The target was a c-type cytochrome from the bacterium Devosia, and the sequence used may be one domain of it. Proteins of this family carry covalently bound heme and typically shuttle electrons. Every structure and every effect on binding described here was computed, and none was measured.

Target sequence: MKTYQRLALVLATLLAPALPGFAEDTAPSTPTSLAETIALGEPIYIRRCQECHGAKGGGFVGPKLSGNQRLANAEFVIRQITNGSADMPAFGKRLTPEELLAVGTYVRNSWDNSFGAFTE

The starting design was a minibinder of 66 residues, folded into three helices.

Starting design: EDLDSSDLHPRLVRAIASLAAAGLSEKETRRAARRILKKYRDKVDEEYMRSARGMMEKALRKLFGQ

A model of the two together, with the target as the first chain:
């Protein structure tokens, strides 16, 4: 039993090349998918946006986002989050470009929204 | 205490909503919100603080006024 457990050749060959070492590992240089971008955006939304826009994007002190056709314009969404407005804080200095894209993509594809990836 | 300036707006709105739901008056709720603002006075610039005060007033109007 101990000797068989120590034979790495069986376990290494079975797991390393055959399974999704490229599919489930975040180390590869694979481009971030829409689903991965949405998943990265969710915790940012919860922490920074949810109290004003609602857990389901239904609005409160901030406007309703769920079903909001203005979010079809990805550049508008990113600029709005980056620059803020009167009562909405600017996030351009508080979030990285990757984080801005992630939370923008999250709101564009959550609840009643399905606007797709930010292209280009 | 170490405060993350990016948490000011959500913390402010959460406190106002929670206190209003607990039955506090507008005066009591505003006072609590102003204590939160005071904690951030030296952590954020004038523009950010002005944005936070605007959001405080909007939340209070939605819950107690209009």
């Amino acid at each position: 039993m101990k000797t068989y457990q120590r034979l790495a050749l069986v376990l290494a060959t079975l797991l390393a090349p055959a399974l999704p070492g490229f599919a489930e590992d975040t180390a590869p240089s694979t481009p971030t998918s829409l689903a991965e971008t949405i998943a990265l955006g969710e915790p940012i939304y919860i922490r920074r946006c949810q109290e004003c826009h609602g857990a389901k994007g239904g609005g409160f002190v901030g406007p309703k986002l769920s079903g909001n056709q203005r979010l079809a314009n990805a550049e508008f969404v990113i600029r709005q989050i980056t620059n803020g407005s009167a009562d909405m804080p600017a996030f351009g200095k508080r979030l990285t470009p990757e984080e801005l894209l992630a939370v923008g993509t999250y709101v564009r594809n959550s609840w009643d929204n399905s606007f797709g990836a930010f292209t280009e | 205490e170490d405060l993350d300036s990016s948490d000011l707006h959500p913390r402010l709105v959460r406190a106002i909503a929670s206190l209003a739901a607990a039955g506090l008056s507008e005066k009591e709720t505003r006072r609590a919100a102003r204590r939160i603002l005071k904690k951030y006075r030296d952590k954020v610039d004038e523009e950010y603080m002005r944005s936070a005060r605007g959001m405080m007033e909007k939340a209070l109007r939605k819950l107690f006024g209009q």

In its modelled pose, the first and third helices of the binder lay against the target, while the second had no listed contact. The site combined a helical stretch of the target (R47, R48, E51 and C52) with two loop regions, one around F60 and V61 and the other running from S85 to L95. At the start of the binder, D4 and D7 formed salt bridges with the target's R47, and S6 hydrogen-bonded to R48. Further along helix 1, H9 rested on P89, P10 and V13 lay against E51, V13 also reached F60, and R14 paired with E51 through a salt bridge. From helix 3, Y48 covered P89 and R94 and hydrogen-bonded to R94, S51 hydrogen-bonded to the backbone of D87, and M55 sat against C52 and V61. Lower on the same helix, K58 held the backbone of V61, and K62 and L63 lay against F60.

The first mutant had a single replacement, G to A at position 54, in helix 3 of the binder. It ranked about level with the starting design, which was kept. G54 had only grazed the target's D87, and the alanine made fuller contact with it. At the same time S51 lost its hydrogen bond to the D87 backbone, so the small gain in contact may have been offset by the lost polar one.

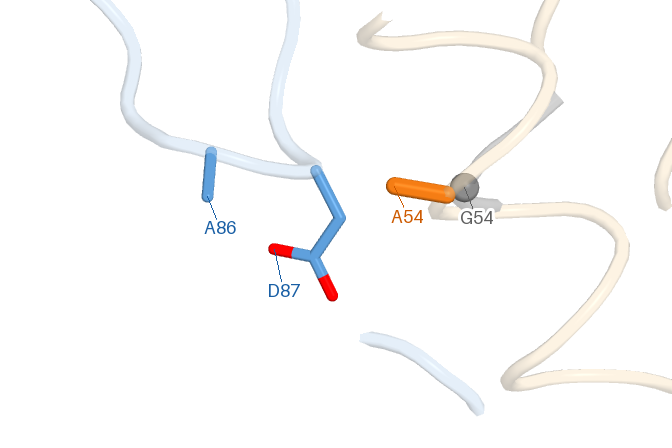
G to A at position 54, with the old side chain in gray, the new one in orange and the target's A86 and D87 in blue. Each close-up shows one of several predicted models, with close polar atoms joined by dashes; the text follows the consensus of the predictions, so the two can differ.

The next mutant combined Y to L at position 48 with L to A at position 63, both in helix 3. It ranked worse than the starting design, which stayed in place. Y48 had lain across the target's P89 and R94 and hydrogen-bonded to R94, while L63 had covered F60. With both changed, the model no longer placed either residue dependably against the target. Leucine cannot make the tyrosine's hydrogen bond, and alanine offers F60 much less surface, but the pair does not show which loss mattered more.

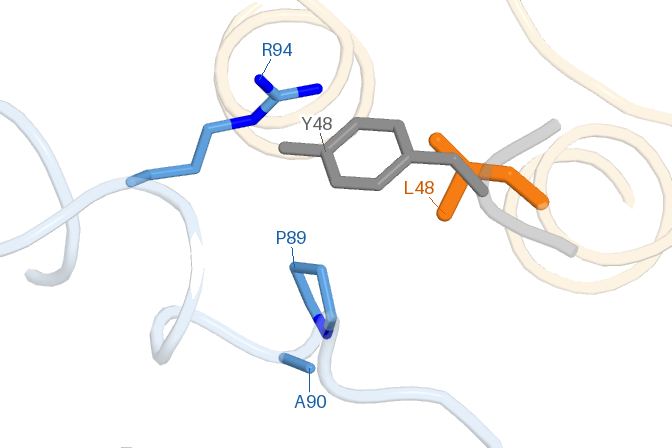
Y to L at position 48, shown with the target's P89, A90 and R94.

S to L at position 6, near the start of helix 1, was then paired with K to E at position 38, in helix 2. This mutant was predicted to improve binding over the starting design, and both replacements were carried forward. S6 had made one hydrogen bond to R48. L6 instead lay against R48, F91, R94 and L95 of the target, a broader contact that suits the greasy surface of F91 and L95. D4 added a salt bridge with R48, while Y48 lost its hydrogen bond to R94. Position 38 had no steady contact before or after, so the leucine is the likelier source of the gain, though the two were not separated.

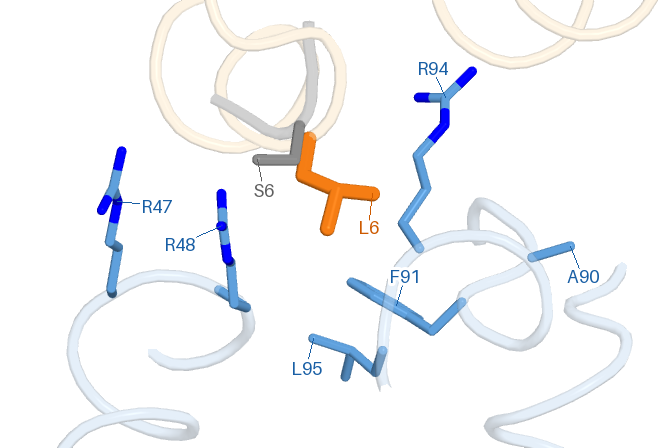
S to L at position 6, shown with the target's R47, R48, A90, F91, R94 and L95.

On that background, one mutant carried D to Y at position 7 in helix 1 and M to A at position 55 in helix 3. It was predicted to impair binding and was set aside. D7 had bridged both R47 and R48 of the target, whereas Y7 merely lay against R47. M55 had filled the space beside C52, V61 and D87, and A55 only brushed V61 and D87. The salt bridge from D4 to R47 and the hydrogen bond from S51 to the D87 backbone also disappeared. Losing a negative charge beside two arginines is a plausible cause, but so is the shortened side chain at 55.

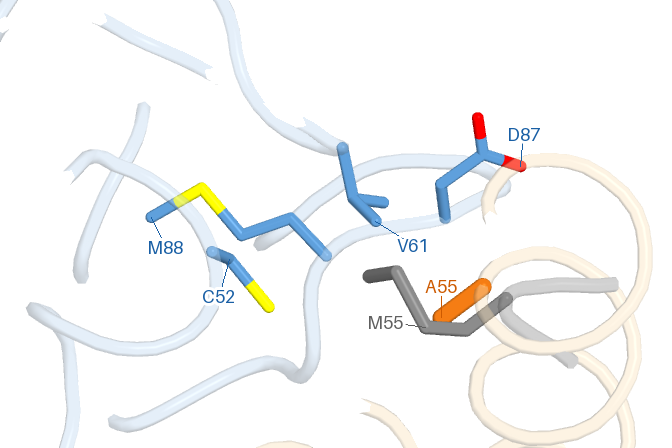
M to A at position 55, shown with the target's C52, V61, D87 and M88.

S to P at position 5 and K to I at position 62 came together in the following mutant. It ranked higher than the best design so far and took its place, with both replacements kept. S5, at the start of helix 1, had hydrogen-bonded to the target's R94, and P5 rested against that arginine instead. In helix 3, K62 had touched F60, and I62 covered both F60 and V61. An uncharged, greasy side chain probably suits those two residues better than lysine does, although the proline may have contributed as well.

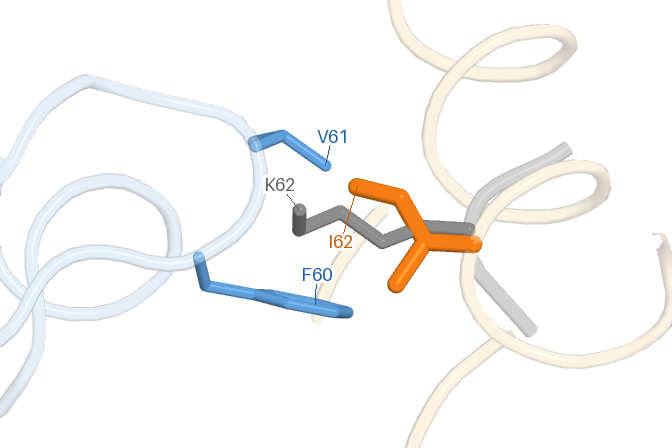
K to I at position 62, shown with the target's F60 and V61.

V to A at position 13, in the middle of helix 1, was tested alone. The mutant was expected to enhance affinity, and the alanine was carried forward. On its face this is surprising, because V13 had touched E51, C52, F60 and V61 of the target, while A13 kept only E51. Elsewhere A17 and A59 came to rest on F60, and the hydrogen bond from S51 moved from the backbone of D87 to that of A86. The smaller side chain may have let its neighbors settle closer to F60, but the contacts alone do not settle the matter.

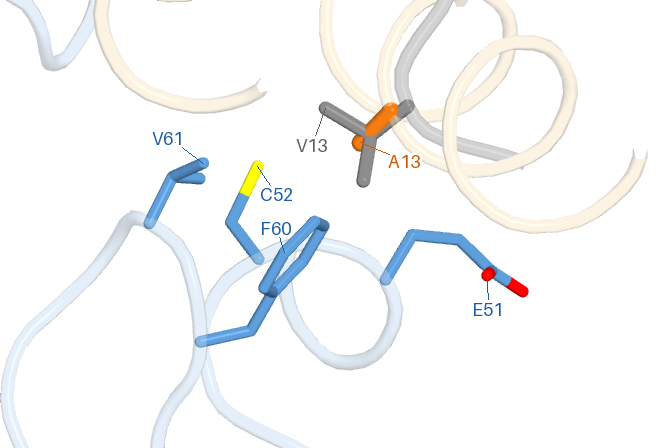
V to A at position 13, shown with the target's E51, C52, F60 and V61.

Three replacements were then made at once: R to K at position 11, Y to M at position 48 and G to A at position 54. The mutant ranked better than the best design so far, and all three were retained. Position 11, in helix 1, had no steady target contact with either residue. M48 only skimmed P89 and R94, where Y48 had lain firmly against them, so that replacement lost contact. A54 again made fuller contact with D87. S51 gained a hydrogen bond to the backbone of M88, and K58 formed a salt bridge with D87, though A59 drew away from F60. The new polar contacts may account for the gain, but none of the three replacements can be credited individually.

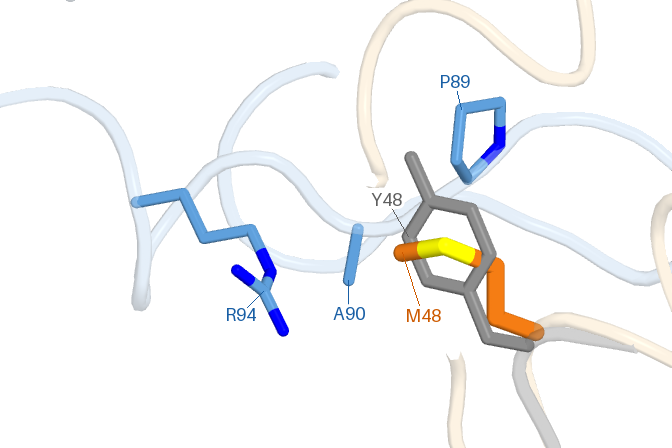
Y to M at position 48, shown with the target's P89, A90 and R94.

Another mutant enlarged two side chains facing the target's F60, with A to V at position 17 in helix 1 and L to Y at position 63 in helix 3. It ranked lower, and the best design so far was unchanged. Both new residues still lay against F60, and A59 joined them, so contact with the ring was not lost. What did vanish was the hydrogen bond from S51 to the A86 backbone. The added bulk may have shifted the binder slightly, but which residue was responsible remains open.

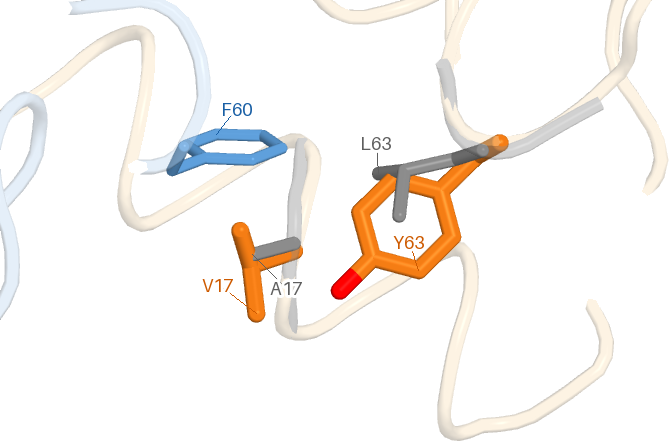
A to V at position 17 and L to Y at position 63, shown with the target's F60.

A to L at position 15, in helix 1, was combined with I to L at position 36, in helix 2. The predicted binding was essentially unchanged, and neither replacement was kept. None of the residues involved, old or new, had a steady contact with the target, which fits the flat result.

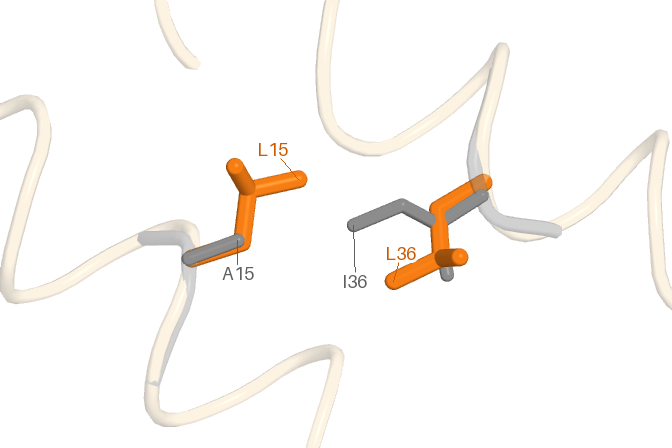
A to L at position 15 and I to L at position 36, with no target residue close enough to be drawn.

The next pair was D to E at position 4, in the loop before helix 1, and A to K at position 17. This mutant ranked on a par with the best design so far, which was retained. D4 had formed salt bridges with R47 and R48, and E4, though it carried the same charge, only grazed them. K17 did the reverse: it kept its contact with F60 and added a salt bridge with E51 and a hydrogen bond to the E51 backbone. One charged contact gained and another weakened may have roughly cancelled out.

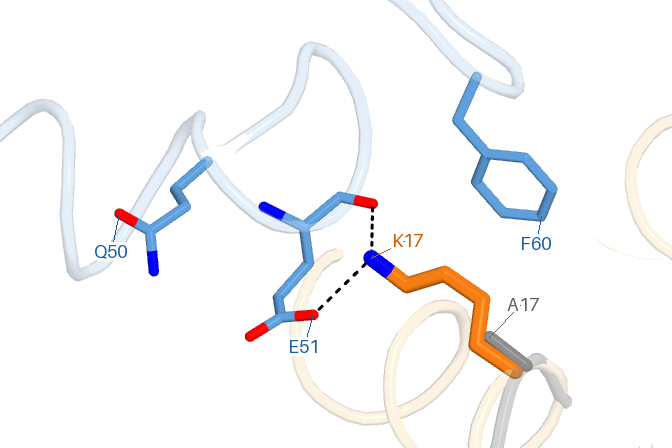
A to K at position 17, shown with the target's Q50, E51 and F60.

L to Y at position 6, R to D at position 14 and A to L at position 59 were made together. This mutant ranked far worse and was dropped. Y6 hydrogen-bonded to the A90 backbone and touched F91 and R94, but it gave up the leucine's contacts with R48 and L95. R14 had formed a salt bridge with the target's E51, and D14 placed a second negative charge beside it. L59, in helix 3, actually gained contact with F60 and V61. The like charges at E51 offer the clearest reason for the large drop, though the tyrosine and the leucine were not tested apart from it.

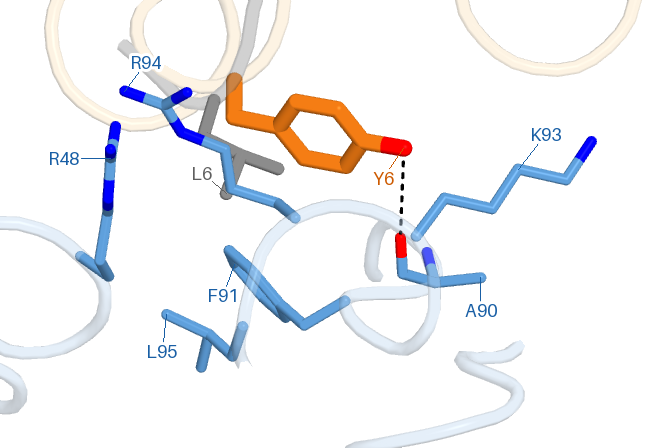
L to Y at position 6, shown with the target's R48, A90, F91, K93, R94 and L95.

Serine was then placed at two neighboring positions in helix 1, as L to S at position 6 and D to S at position 7. The outcome was a large predicted loss of binding, and the best design so far stood. S6 recovered a hydrogen bond to R48 and still touched R94, but contact with F91 and L95 was gone. S7 had no steady contact at all, where D7 had bridged R47 and R48. The mutant therefore gave up both a greasy contact and a charged one, and their separate shares cannot be told.

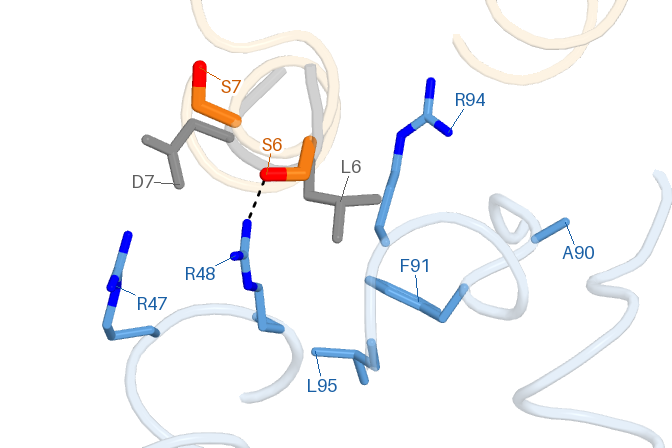
L to S at position 6 and D to S at position 7, shown with the target's R47, R48, A90, F91, R94 and L95.

L to I at position 63 was a single replacement in helix 3. It made no clear difference to the predicted ranking, and leucine was retained. Both side chains lay against the target's F60, and since they are similar in size and equally greasy, an even result is unsurprising.

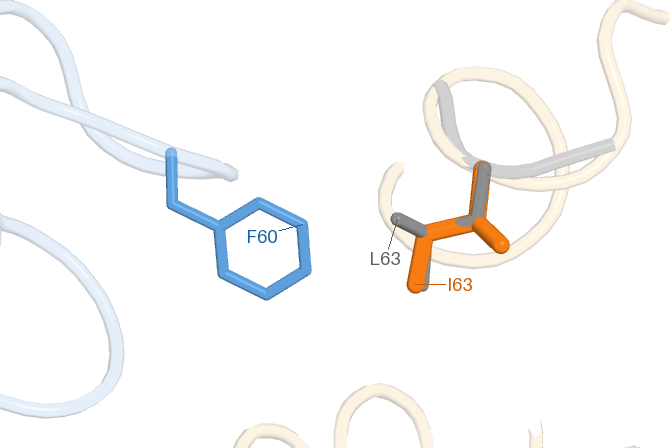
L to I at position 63, shown with the target's F60.

S to E at position 18, in helix 1, accompanied R to K at position 53, in helix 3. The mutant was predicted to bind about as well as the best design so far, which was not replaced. Neither position had a steady target contact before or after, so little effect would be expected.

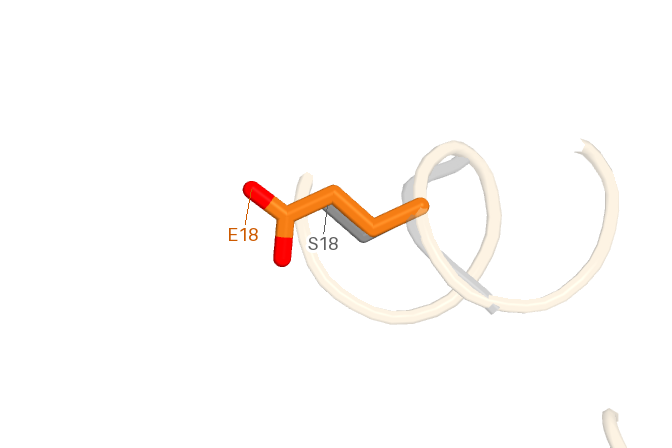
S to E at position 18, with no target residue close enough to be drawn.

A further mutant exchanged charged residues for polar ones in helix 1, with D to Q at position 7 and R to H at position 14. It ranked level with the best design so far, and neither replacement was adopted. Q7 lost the salt bridges of D7 but hydrogen-bonded to R48 and to the backbone of R47. H14 likewise replaced a salt bridge to E51 with a hydrogen bond, and P10 came to rest on R48. Here the polar contacts seem to have made up for the lost charge pairs.

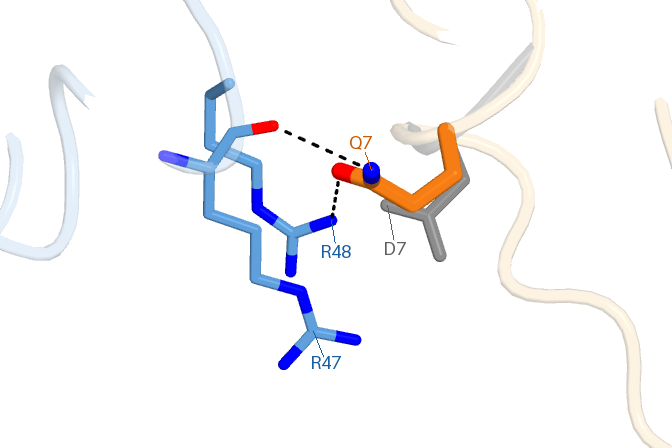
D to Q at position 7, shown with the target's R47 and R48.

Three replacements followed in one mutant: A to G at position 17, R to E at position 34 and R to K at position 53. Predicted binding held steady, and none of them was carried forward. G17 lost the contact that A17 had made with F60. Positions 34 and 53 had no steady target contact with either residue. The small patch of alanine on F60 therefore seems to have mattered little, unless another replacement masked its loss.

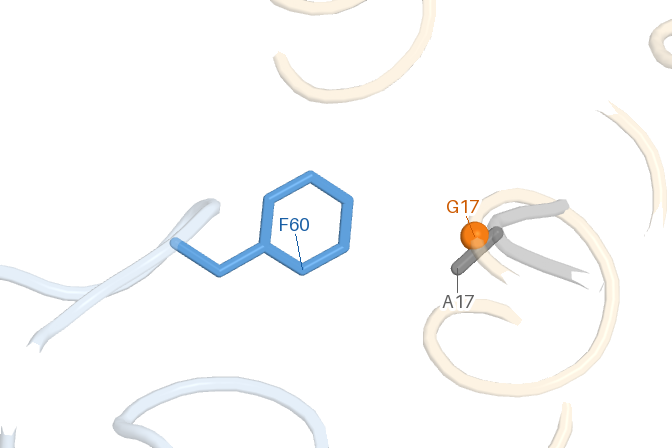
A to G at position 17, shown with the target's F60.

P to D at position 10, in helix 1, was joined by K to F at position 58, in helix 3. This mutant was expected to bind far more weakly, and it was rejected. P10 had lain against E51, and K58 had held the V61 backbone while forming a salt bridge with D87. Neither D10 nor F58 could be placed reliably in the model. Aspartate brings a negative charge toward E51, and phenylalanine cannot pair with D87, so either replacement could have done harm.

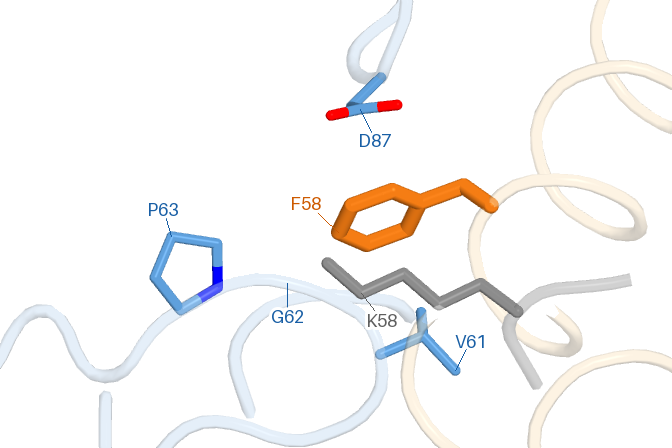
K to F at position 58, shown with the target's V61, G62, P63 and D87.

S to E at position 18 was also examined without a companion. It ranked about the same as the best design so far, and serine stayed. With no steady target contact for either residue, the added charge appeared to have nothing to act on.

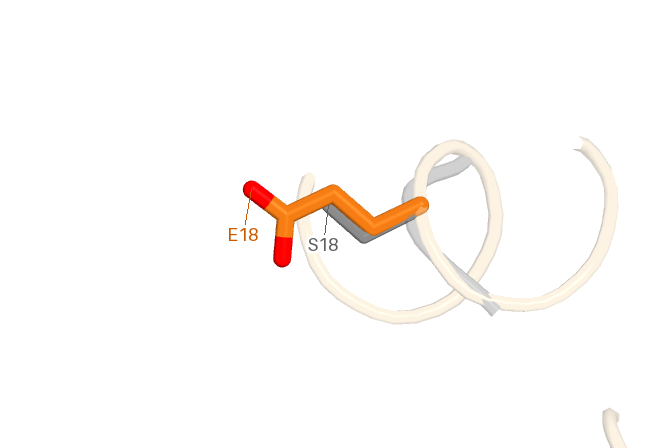
S to E at position 18 alone, with no target residue close enough to be drawn.

The overall best was therefore the mutant that had taken on K11, M48 and A54, on top of P5, L6, A13, E38 and I62. It ranked far better than the starting design, and its interface was modelled with confidence.

Best design: EDLDPLDLHPKLARAIASLAAAGLSEKETRRAARRILEKYRDKVDEEMMRSARAMMEKALRILFGQ

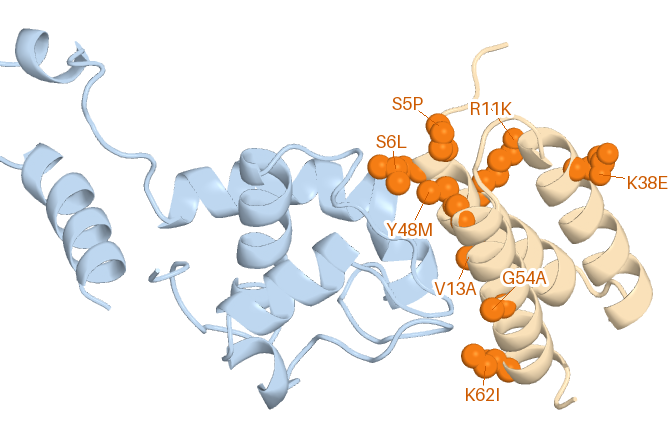
The whole complex of the best design, with the target in pale blue, the binder in pale orange and the side chains that differ from the starting design as orange spheres.

Taken together, the predictions favored a binder that matched the target's charges at one end and its greasy residues at the other. Near R47 and R48, the binder's positions 4 and 7 called for negative or hydrogen-bonding side chains. Aspartate served at both, and glutamine at 7 held level, whereas tyrosine and serine there appeared only in mutants that ranked lower. Next to them, position 6 favored leucine, which covered F91, R94 and L95. Tyrosine and serine at that position both came with large losses, though always alongside other replacements.

Around E51, position 14 favored a side chain that could pair with a negative charge. Arginine did so and histidine was tolerated, while aspartate belonged to a mutant that fell far behind. Proline at 10 was best left alone on present evidence, and position 13 favored a small residue, the one gain traced to a single replacement.

F60 and V61 favored compact, greasy side chains from helix 3, with isoleucine at 62 and either leucine or isoleucine at 63. Alanine and tyrosine at 63 occurred only in lower-ranking pairs. Position 17 accepted alanine, glycine or lysine, so added contact there brought no clear benefit. Near D87, lysine at 58 and methionine at 55 appeared worth keeping, as did S51, which held the loop's backbone. Position 48 was less clear, since methionine came with a gain and leucine with a loss, each in company.

The main things to avoid were negative charge facing E51, loss of the partners of R47 and R48, and extra bulk against F60. Replacements at positions without target contact, such as 15, 18, 36 and 53, changed little in the predictions.